# Tuning a minibinder against a GntR-type helix-turn-helix protein

The target is a bacterial HTH gntR-type domain-containing protein.

Target sequence: MEITVDIESATPMFSQLVMQIKQAVQNGQIAPGDPLPSIRQLANDLEMNNKTVAKAYRLLERDSVIQAKGYRGTFIHPEALANCTVDLNAWVTKNLTETIATFRKAGVTDSEIRIAFADVLNQPVGG

Starting binder sequence: PNFPTRQDVVEAVERAVERYGPPETEDQILDQAQYLAVKLMFEENGIGDEFTPEEDQAFDDMRDLILELLREYRDQ

The predicted pose of the binder on its target:
């Protein structure tokens, strides 16, 4: 498994790690049941903060792409391939399509939708 | 934000030791402490792109407590 992290990218490093592990599963570089390096080992190999790798592993475990087995290590989840094919872009697109269709039926114009969407995305975190 | 309590940390360590046995090596302790600290933070505060200074301090405090507890279990 080869992982390349771009510290100059606008994409957070833990997100890059998550995406590359999912890609490695999808392209067959690693398979269900295969071991992953420990958090410390991977962080050292990639010159990344341990907290960053831990965040990536926790997110991968939440998505059932990896399975933590305590002191025995961390492994690719038995169902990882199916779970890696969950496409967040498709999920977001599906939900937006349904919501926008509702707005259009109510008579909201596309211009009004674009303005509202931009305003929502520009709201401060927590507010 | 809601940070995990000391008792939350103690219980998480106890569950890990009960499920997997006590750790045997310092490497296992170091890795488990990072993992459990992130797991606890994620359950209470969600995962953002960066930890705030307050979240960073809470993480370090929890990790240090987890380290102490796991070392005690190893030494039993």
């Amino acid at each position: 498994m080869e992982i390349t992290v771009d510290i100059e990218s606008a994409t957070p490093m833990f997100s890059q790690l998550v995406m590359q592990i999912k890609q490695a599963v999808q392209n067959g570089q690693i398979a269900p049941g295969d071991p992953l390096p420990s958090i410390r080992q991977l962080a050292n190999d990639l010159e990344m903060n341990n907290k960053t790798v831990a965040k990536a592993y926790r997110l991968l475990e939440r998505d059932s792409v990896i399975q933590a087995k305590g002191y025995r290590g961390t492994f690719i989840h038995p169902e990882a391939l199916a779970n890696c094919t969950v496409d967040l872009n498709a999920w977001v697109t599906k939900n937006l399509t349904e919501t926008i269709a509702t707005f259009r039926k109510a008579g909201v114009t596309d211009s009004e939708i674009r303005i509202a969407f931009a305003d929502v995305l520009n709201q401060p975190v927590g507010g | 934000p809601n940070f995990p309590t000391r008792q939350d940390v103690v219980e998480a360590v106890e569950r890990a030791v009960e499920r997997y046995g006590p750790p045997e090596t310092e490497d296992q302790i170091l890795d488990q402490a990072q993992y459990l600290a992130v797991k606890l933070m994620f359950e209470e505060n969600g995962i953002g792109d960066e930890f705030t200074p307050e979240e960073d301090q809470a993480f370090d405090d929890m990790r240090d407590l987890i380290l102490e507890l796991l070392r005690e279990y190893r030494d039993q």

Every structure and every effect on binding described here is a computational prediction, not a measurement.

## Around the target's Arg40, Lys51 and Tyr71

The first variant makes two mutations in the binder, D27Q and D56Q. As far as binding goes, the pair is predicted to be strongly detrimental. In the starting design, binder Asp27 on helix 2 forms a salt bridge with target Arg40, and binder Asp56 on helix 3 forms one with target Lys51. Glutamine can hydrogen-bond but has no charge, and the variant cannot be placed reliably on the target. Lost charge pairing is a likely cause, though either site could be responsible.

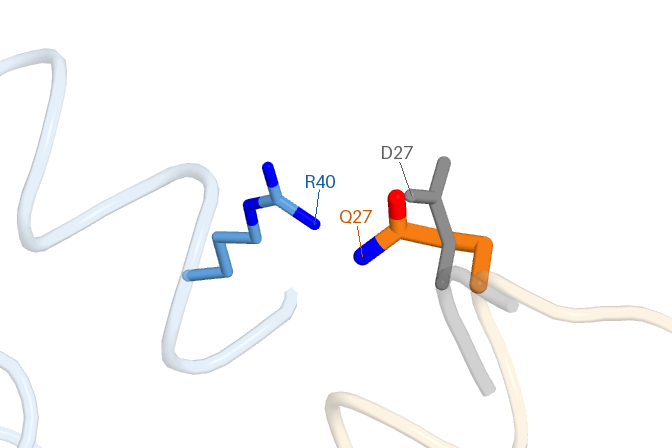
The D27Q mutation beside target Arg40, with the old side chain in gray, the new one in orange and the target in blue. Throughout, dashed lines are the polar contacts of just the one model drawn; the text follows the consensus of the predictions, so the two can differ.

The predicted affinity of the D31H and D60P variant, set against the starting design, comes out behind. Binder Asp31 on helix 2 hydrogen-bonds to target Ser38 and the backbone of target Arg40, while binder Asp60 pairs with target Lys51. The variant yields no trustworthy complex. Histidine may fit the polar site poorly, and proline may distort helix 3 as well as removing a charge.

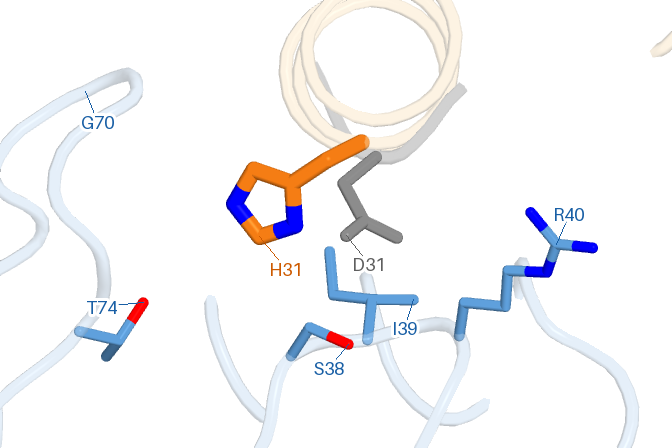
The D31H mutation among target Ser38, Ile39, Arg40, Gly70 and Thr74.

It seems that Q28I and D31I, placed in the starting design, are highly unfavorable to predicted binding. Binder Gln28 on helix 2 originally rests against target Tyr71; the variant's position is too uncertain to read contacts from. An isoleucine side chain cannot replace the hydrogen bonds of binder Asp31, which may explain part of the loss.

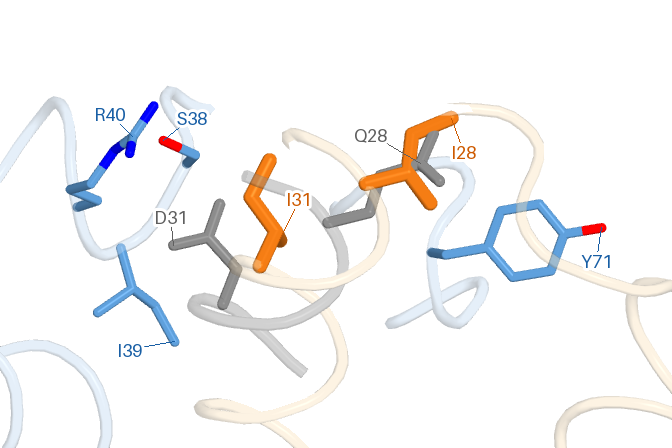
The D31I and Q28I mutations with target Ser38, Ile39, Arg40 and Tyr71.

For binding the target, D27N with Y35F is predicted to be neutral, so the starting design stays. Binder Asn27 holds target Arg40 by a hydrogen bond instead of a salt bridge. Binder Asp31 trades its bond to that arginine's backbone for a salt bridge, perhaps compensating. On helix 2, binder Phe35 still lies against target Ile39, Glu61 and Ala68, but lacks the hydroxyl that bonds to the glutamate.

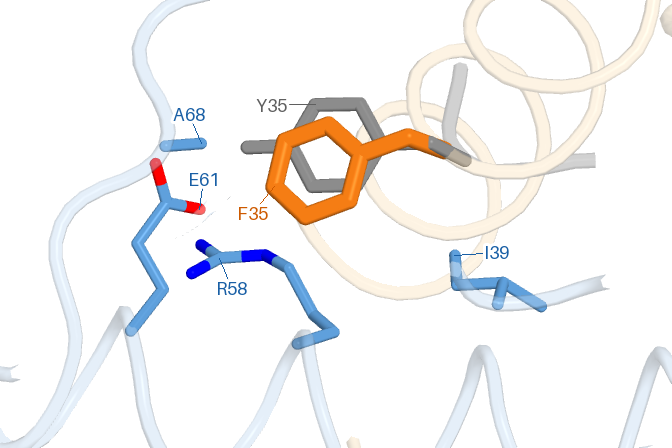
The Y35F mutation with target Ile39, Arg58, Glu61 and Ala68.

The computed affinity of the G21W and Q28W variant falls far behind that of the starting design. Binder Gly21, in the loop after helix 1, only grazes target Tyr71, the ring on which binder Gln28 rests. No dependable binding mode emerges with the tryptophans. They may crowd this corner, or the loop may need the backbone freedom of glycine.

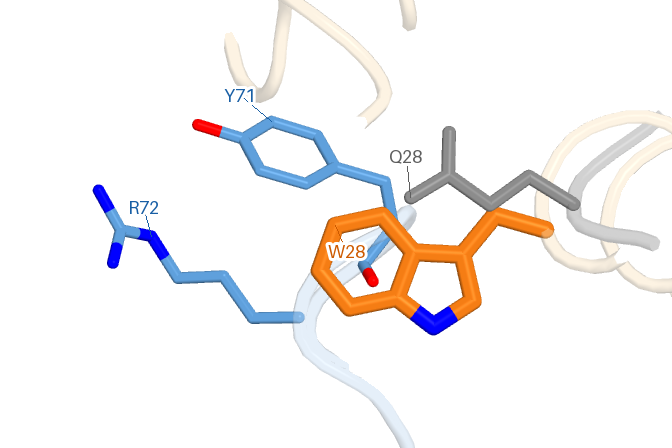
The Q28W mutation beside target Tyr71 and Arg72.

## The target's Asn50 to Arg62 stretch and its surroundings

K39S and E43D, both on helix 2, appear favorable to binding in the prediction, and this variant becomes the best design so far. Binder Lys39 lies against target Arg58, putting like charges together, whereas Ser39 hydrogen-bonds to it. Binder Glu43 has no lasting contact, but the shorter Asp43 forms a salt bridge with the same arginine. Relieving repulsion and adding attraction could both help, and their shares cannot be separated.

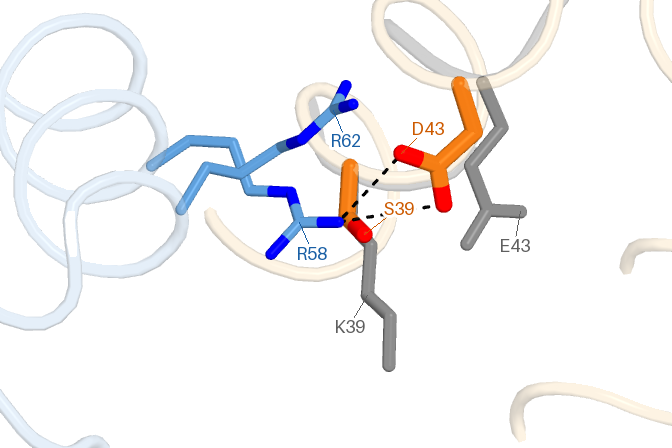
The K39S and E43D mutations with target Arg58 and Arg62.

As far as predicted binding goes, Y20F with P22Y is neutral, and neither is kept. On helix 1, binder Phe20 loses the tyrosine's hydrogen bond to the backbone of target Ala68 but still covers target Lys69, Gly70 and Tyr71. Binder loop residue 22 only brushes target Tyr71 before and after. A new backbone hydrogen bond from binder Gly21 to that tyrosine may offset the lost one.

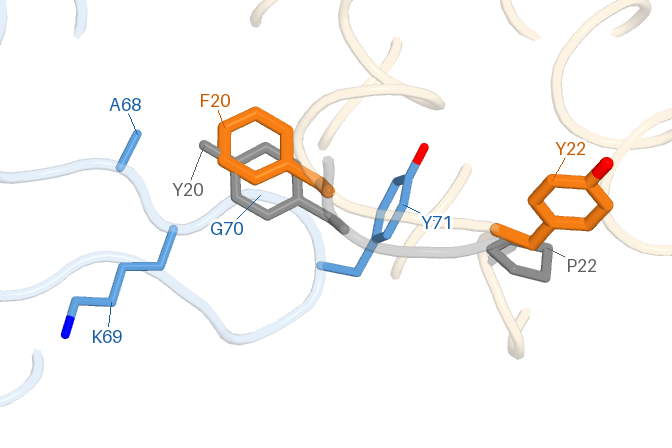
The Y20F and P22Y mutations with target Ala68, Lys69, Gly70 and Tyr71.

The modelled affinity of the D27E and Q34E variant comes out even with the best design so far, which stays. Binder Glu27 preserves the salt bridge to target Arg40, so a longer acid seems tolerated. On helix 2, binder Gln34 skims target Asn50, Lys51 and Ala54, while Glu34 settles against the asparagine without forming a salt bridge to the lysine.

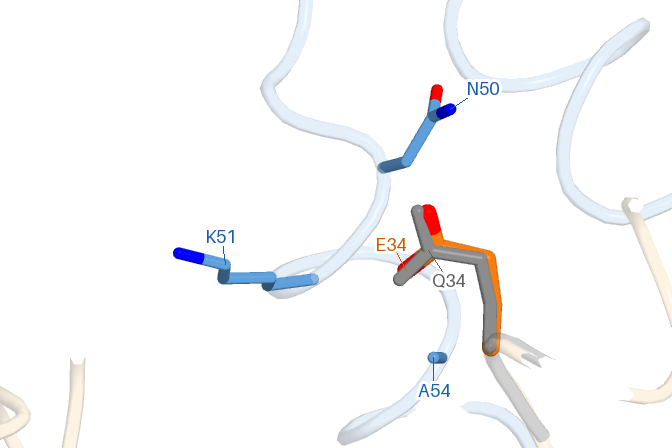
The Q34E mutation with target Asn50, Lys51 and Ala54.

It seems that F59V and L67A, placed in the best design so far, favor predicted binding, and both are carried forward. Each shrinks a hydrophobic side chain on helix 3. Binder Val59 touches target Lys51 as phenylalanine does, and binder residue 67 has no stable target contact in either form. Binder Val38 gains contact with that lysine, but the contacts do not clearly explain the improvement.

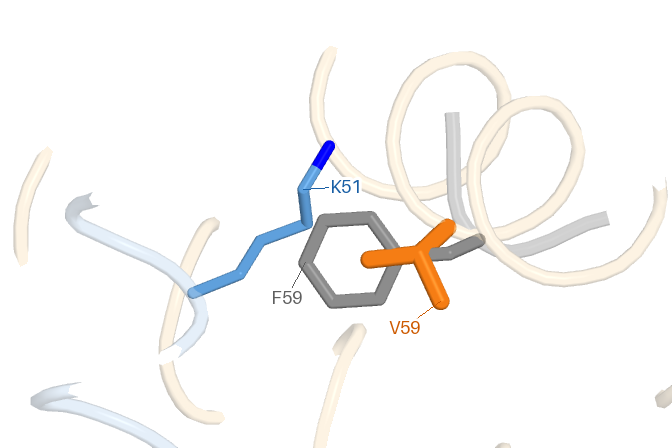
The F59V mutation beside target Lys51.

Where binding is concerned, G21T with S39D is predicted to be severely detrimental. Binder Ser39 by now only grazes target Arg58, and Asp39 gains a salt bridge to it. Binder Thr21 stays at the fringe of target Tyr71, but binder Tyr20 and Gln32 lose their packing on that ring, and binder Ile47 leaves target Arg62. Replacing glycine may reshape the loop, which would also fit the G21W variant. An added salt bridge does not guarantee a better design.

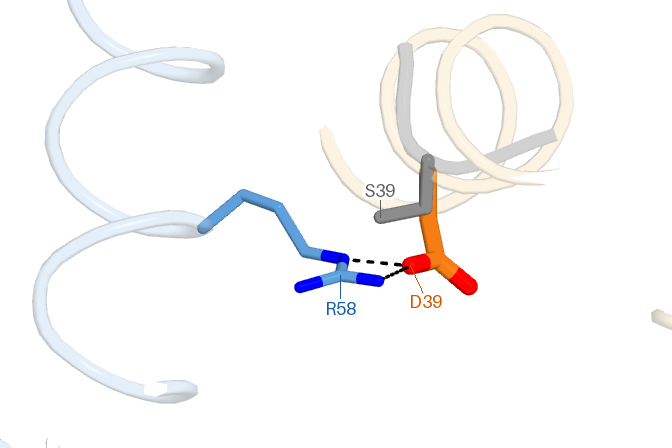
The S39D mutation beside target Arg58, with the old binder laid onto the new pose.

## The target's Ala68 to Tyr71 segment and the patch beside Ile39

The predicted affinity of the Q32T and D60F variant trails the best design so far. On helix 2, binder Thr32 keeps the glutamine's contact with target Tyr71. Binder Phe60, however, gives up the salt bridge to target Lys51 and finds no steady partner, and binder Tyr35 slips off target Ala68. The missing acid is a plausible cause, as in the D60P variant.

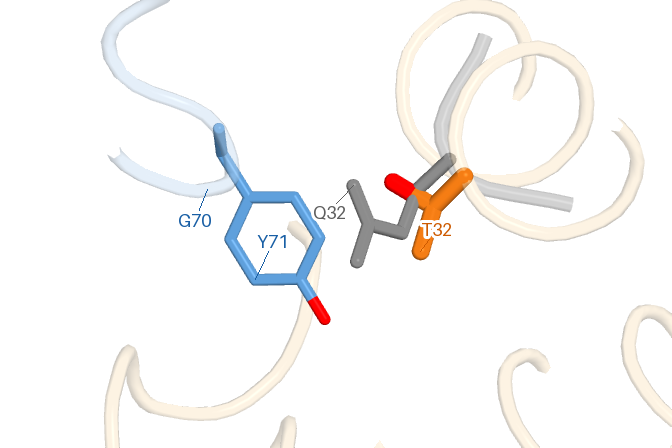
The Q32T mutation with target Gly70 and Tyr71.

Y20T and Q32D together look unfavorable to modelled binding. Binder Tyr20 spans target Lys69, Gly70 and Tyr71 and bonds to the backbone of target Ala68; Thr20 makes only a backbone hydrogen bond to target Arg72. Binder residue 32 shifts from target Tyr71 to Gly70. Threonine is probably too small to cover a surface that either tyrosine or phenylalanine can.

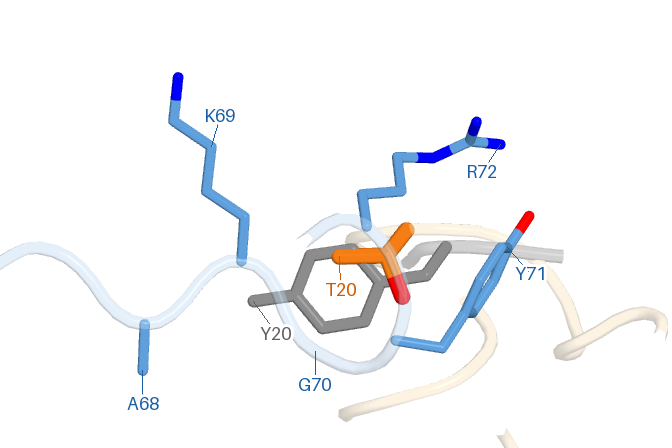
The Y20T mutation along target Ala68 through Arg72.

As far as binding the target goes, P22R with Y35F is predicted to be beneficial, and both join the best design so far. Binder Arg22, like the proline, hardly reaches target Tyr71. Binder Phe35 keeps its contacts with target Ile39, Tyr57, Arg58 and Ala68, and rests against target Glu61 instead of hydrogen-bonding to it. This partly nonpolar patch may suit a plain ring. Yet Y35F is neutral alongside D27N, so the gain may depend on context or come from P22R.

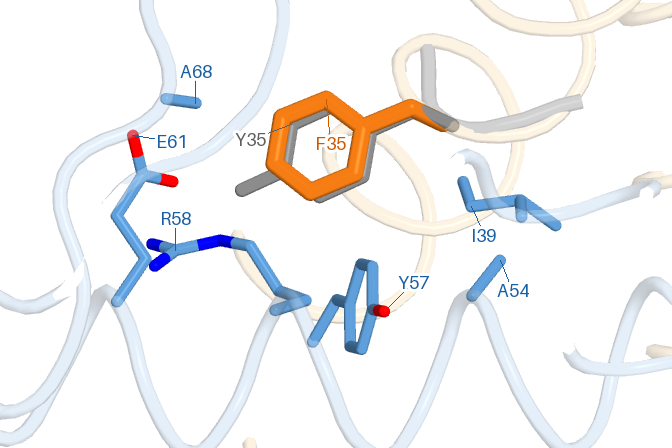
The Y35F mutation among target Ile39, Ala54, Tyr57, Arg58, Glu61 and Ala68.

The computed affinity of the R22V and E24K variant is level with the best design so far, and these loop mutations are dropped. Binder Val22 remains marginal to target Tyr71, while binder Lys24 leans on that ring, where the glutamate has no steady contact. Binder Tyr20 and Gly21 lose their contacts with the same tyrosine, so gains and losses may cancel.

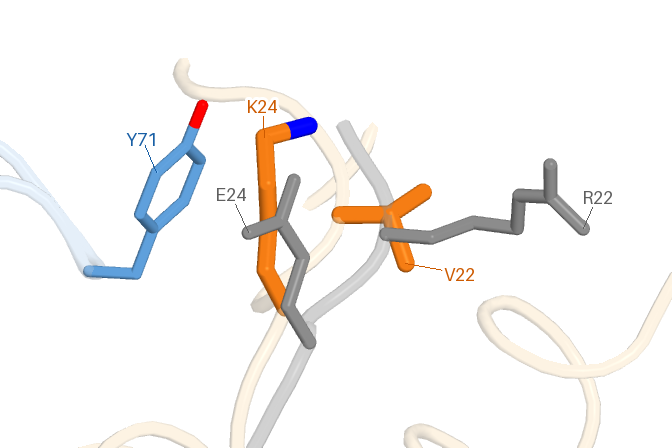
The R22V and E24K mutations beside target Tyr71.

It seems that Q28F and F35Y, placed in the best design so far, are unfavorable to predicted binding. Binder Phe28 lies on target Tyr71 as glutamine does, and binder Tyr35 regains its hydrogen bond to target Glu61. That bond may only repay the cost of stripping water from the polar groups. The loss could equally come from binder position 28, where every replacement so far belongs to a poorer variant.

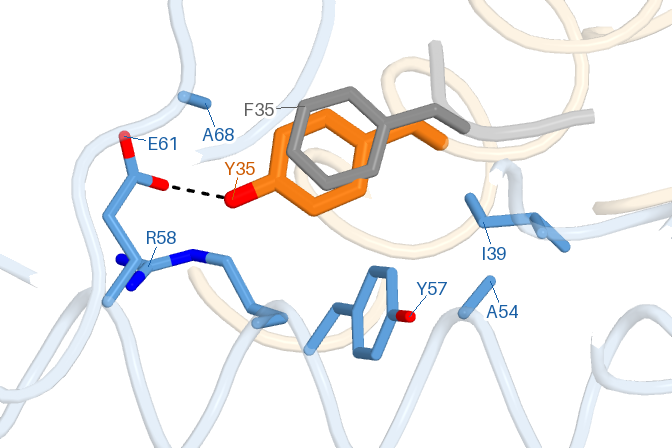
The F35Y mutation among target Ile39, Ala54, Tyr57, Arg58, Glu61 and Ala68.

## The binder loop facing the target's Pro12, Phe14 and Lys55

For binding, E44A with G48I is predicted to be beneficial, and both are kept. Binder residue 44 on helix 2 has no persistent target contact before or after. In the loop, binder Ile48 loses the glycine's backbone hydrogen bond to target Lys55 and only brushes target Phe14 and Lys55. Binder Leu70 on helix 3 gains contact with target Tyr71, hinting at a wider adjustment, but the local contacts do not explain the gain.

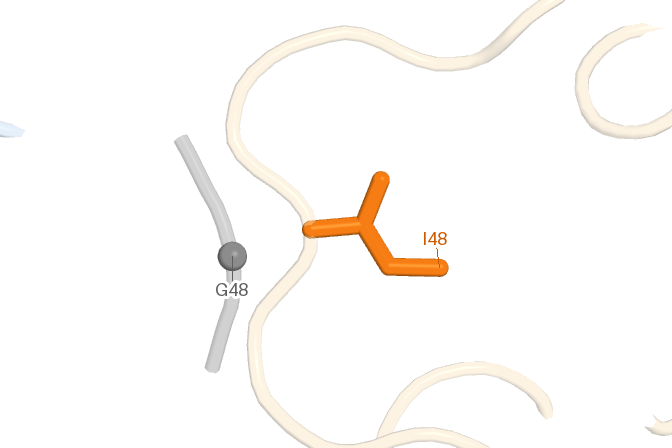
The G48I mutation, with no target residue close enough to be drawn.

The predicted affinity of the V17L and D49L variant comes out even, leaving the best design so far unchanged. On helix 1, binder Leu17 loses the valine's faint contact with target Tyr71. Binder residue 49 moves from target Pro12 to Phe14 and keeps its backbone hydrogen bond to target Lys55. Binder Ile47 loses that phenylalanine, so one hydrophobic contact may simply replace another.

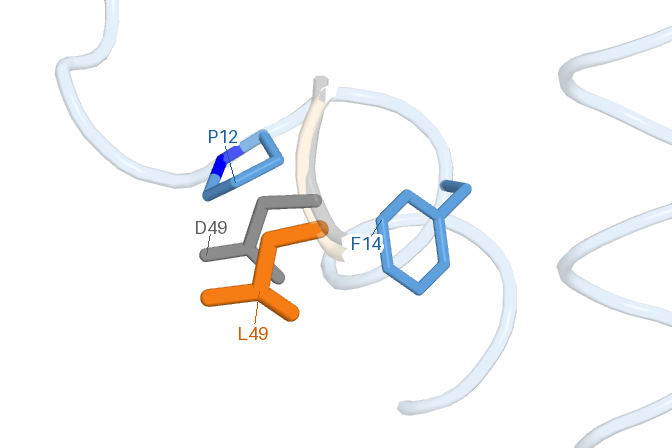
The D49L mutation with target Pro12 and Phe14.

D49I and D56W appear unfavorable to computed binding and are not kept. Binder Ile49 retains the backbone bond to target Lys55 but leaves target Pro12. Binder Trp56 lies against target Lys51 without the aspartate's salt bridge. Binder Ile47 also loses target Phe14 and Leu59, and binder Phe51 loses target Lys51. The missing charge and looser loop packing may both contribute.

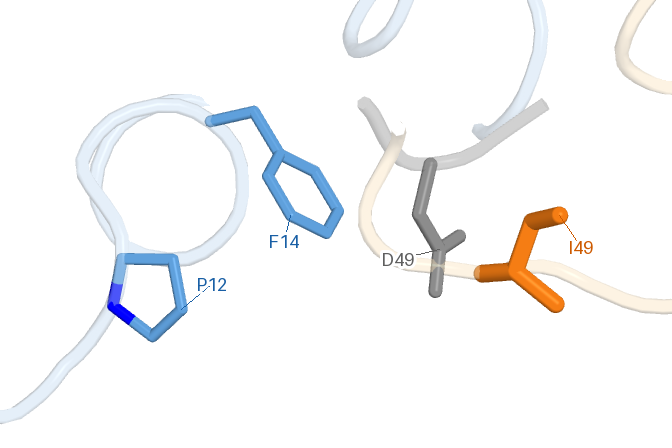
The D49I mutation with target Pro12 and Phe14.

## The interface as a whole

The best design overall carries P22R, Y35F, K39S, E43D, E44A, G48I, F59V and L67A, and is predicted to bind far better than the starting design.

Final binder sequence: PNFPTRQDVVEAVERAVERYGRPETEDQILDQAQFLAVSLMFDANGIIDEFTPEEDQAVDDMRDLIAELLREYRDQ

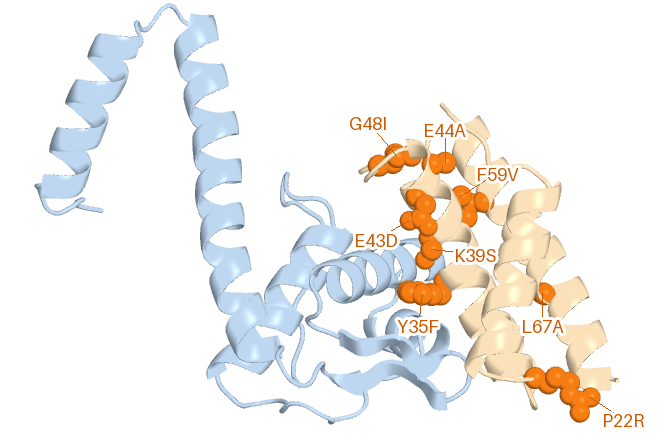
The final complex, with the target in pale blue, the binder in pale orange and side chains that differ from the start as orange spheres.

Because the mutations come in pairs, preferences at single positions are inferences. The predictions favor acids facing the target's basic residues: binder Asp56 and Asp60 at target Lys51, and binder Asp43 at target Arg58, with a small, neutral Ser39 beside it on the binder. They also favor keeping binder Asp31, which bonds to the backbone of target Ile39 and Arg40. Binder position 27 is more forgiving, accepting asparagine or glutamate.

For packing, the predictions favor an aromatic ring at binder position 20, over target Lys69 to Tyr71, and another at binder position 35, with phenylalanine in the best design. Binder Gly21, Gln28 and Gln32 gather around target Tyr71. Binder Val38, Phe42, Ile47, Phe51 and Val59 supply nonpolar contact along the target's Lys51 to Leu59 stretch, while binder position 49 holds target Lys55 through its backbone and tolerates leucine.

The predictions disfavor variants that remove the acids at binder positions 31, 56 or 60, replace binder Gly21, shrink the ring at binder position 20 to threonine, or put a bulky hydrophobic side chain at binder position 28.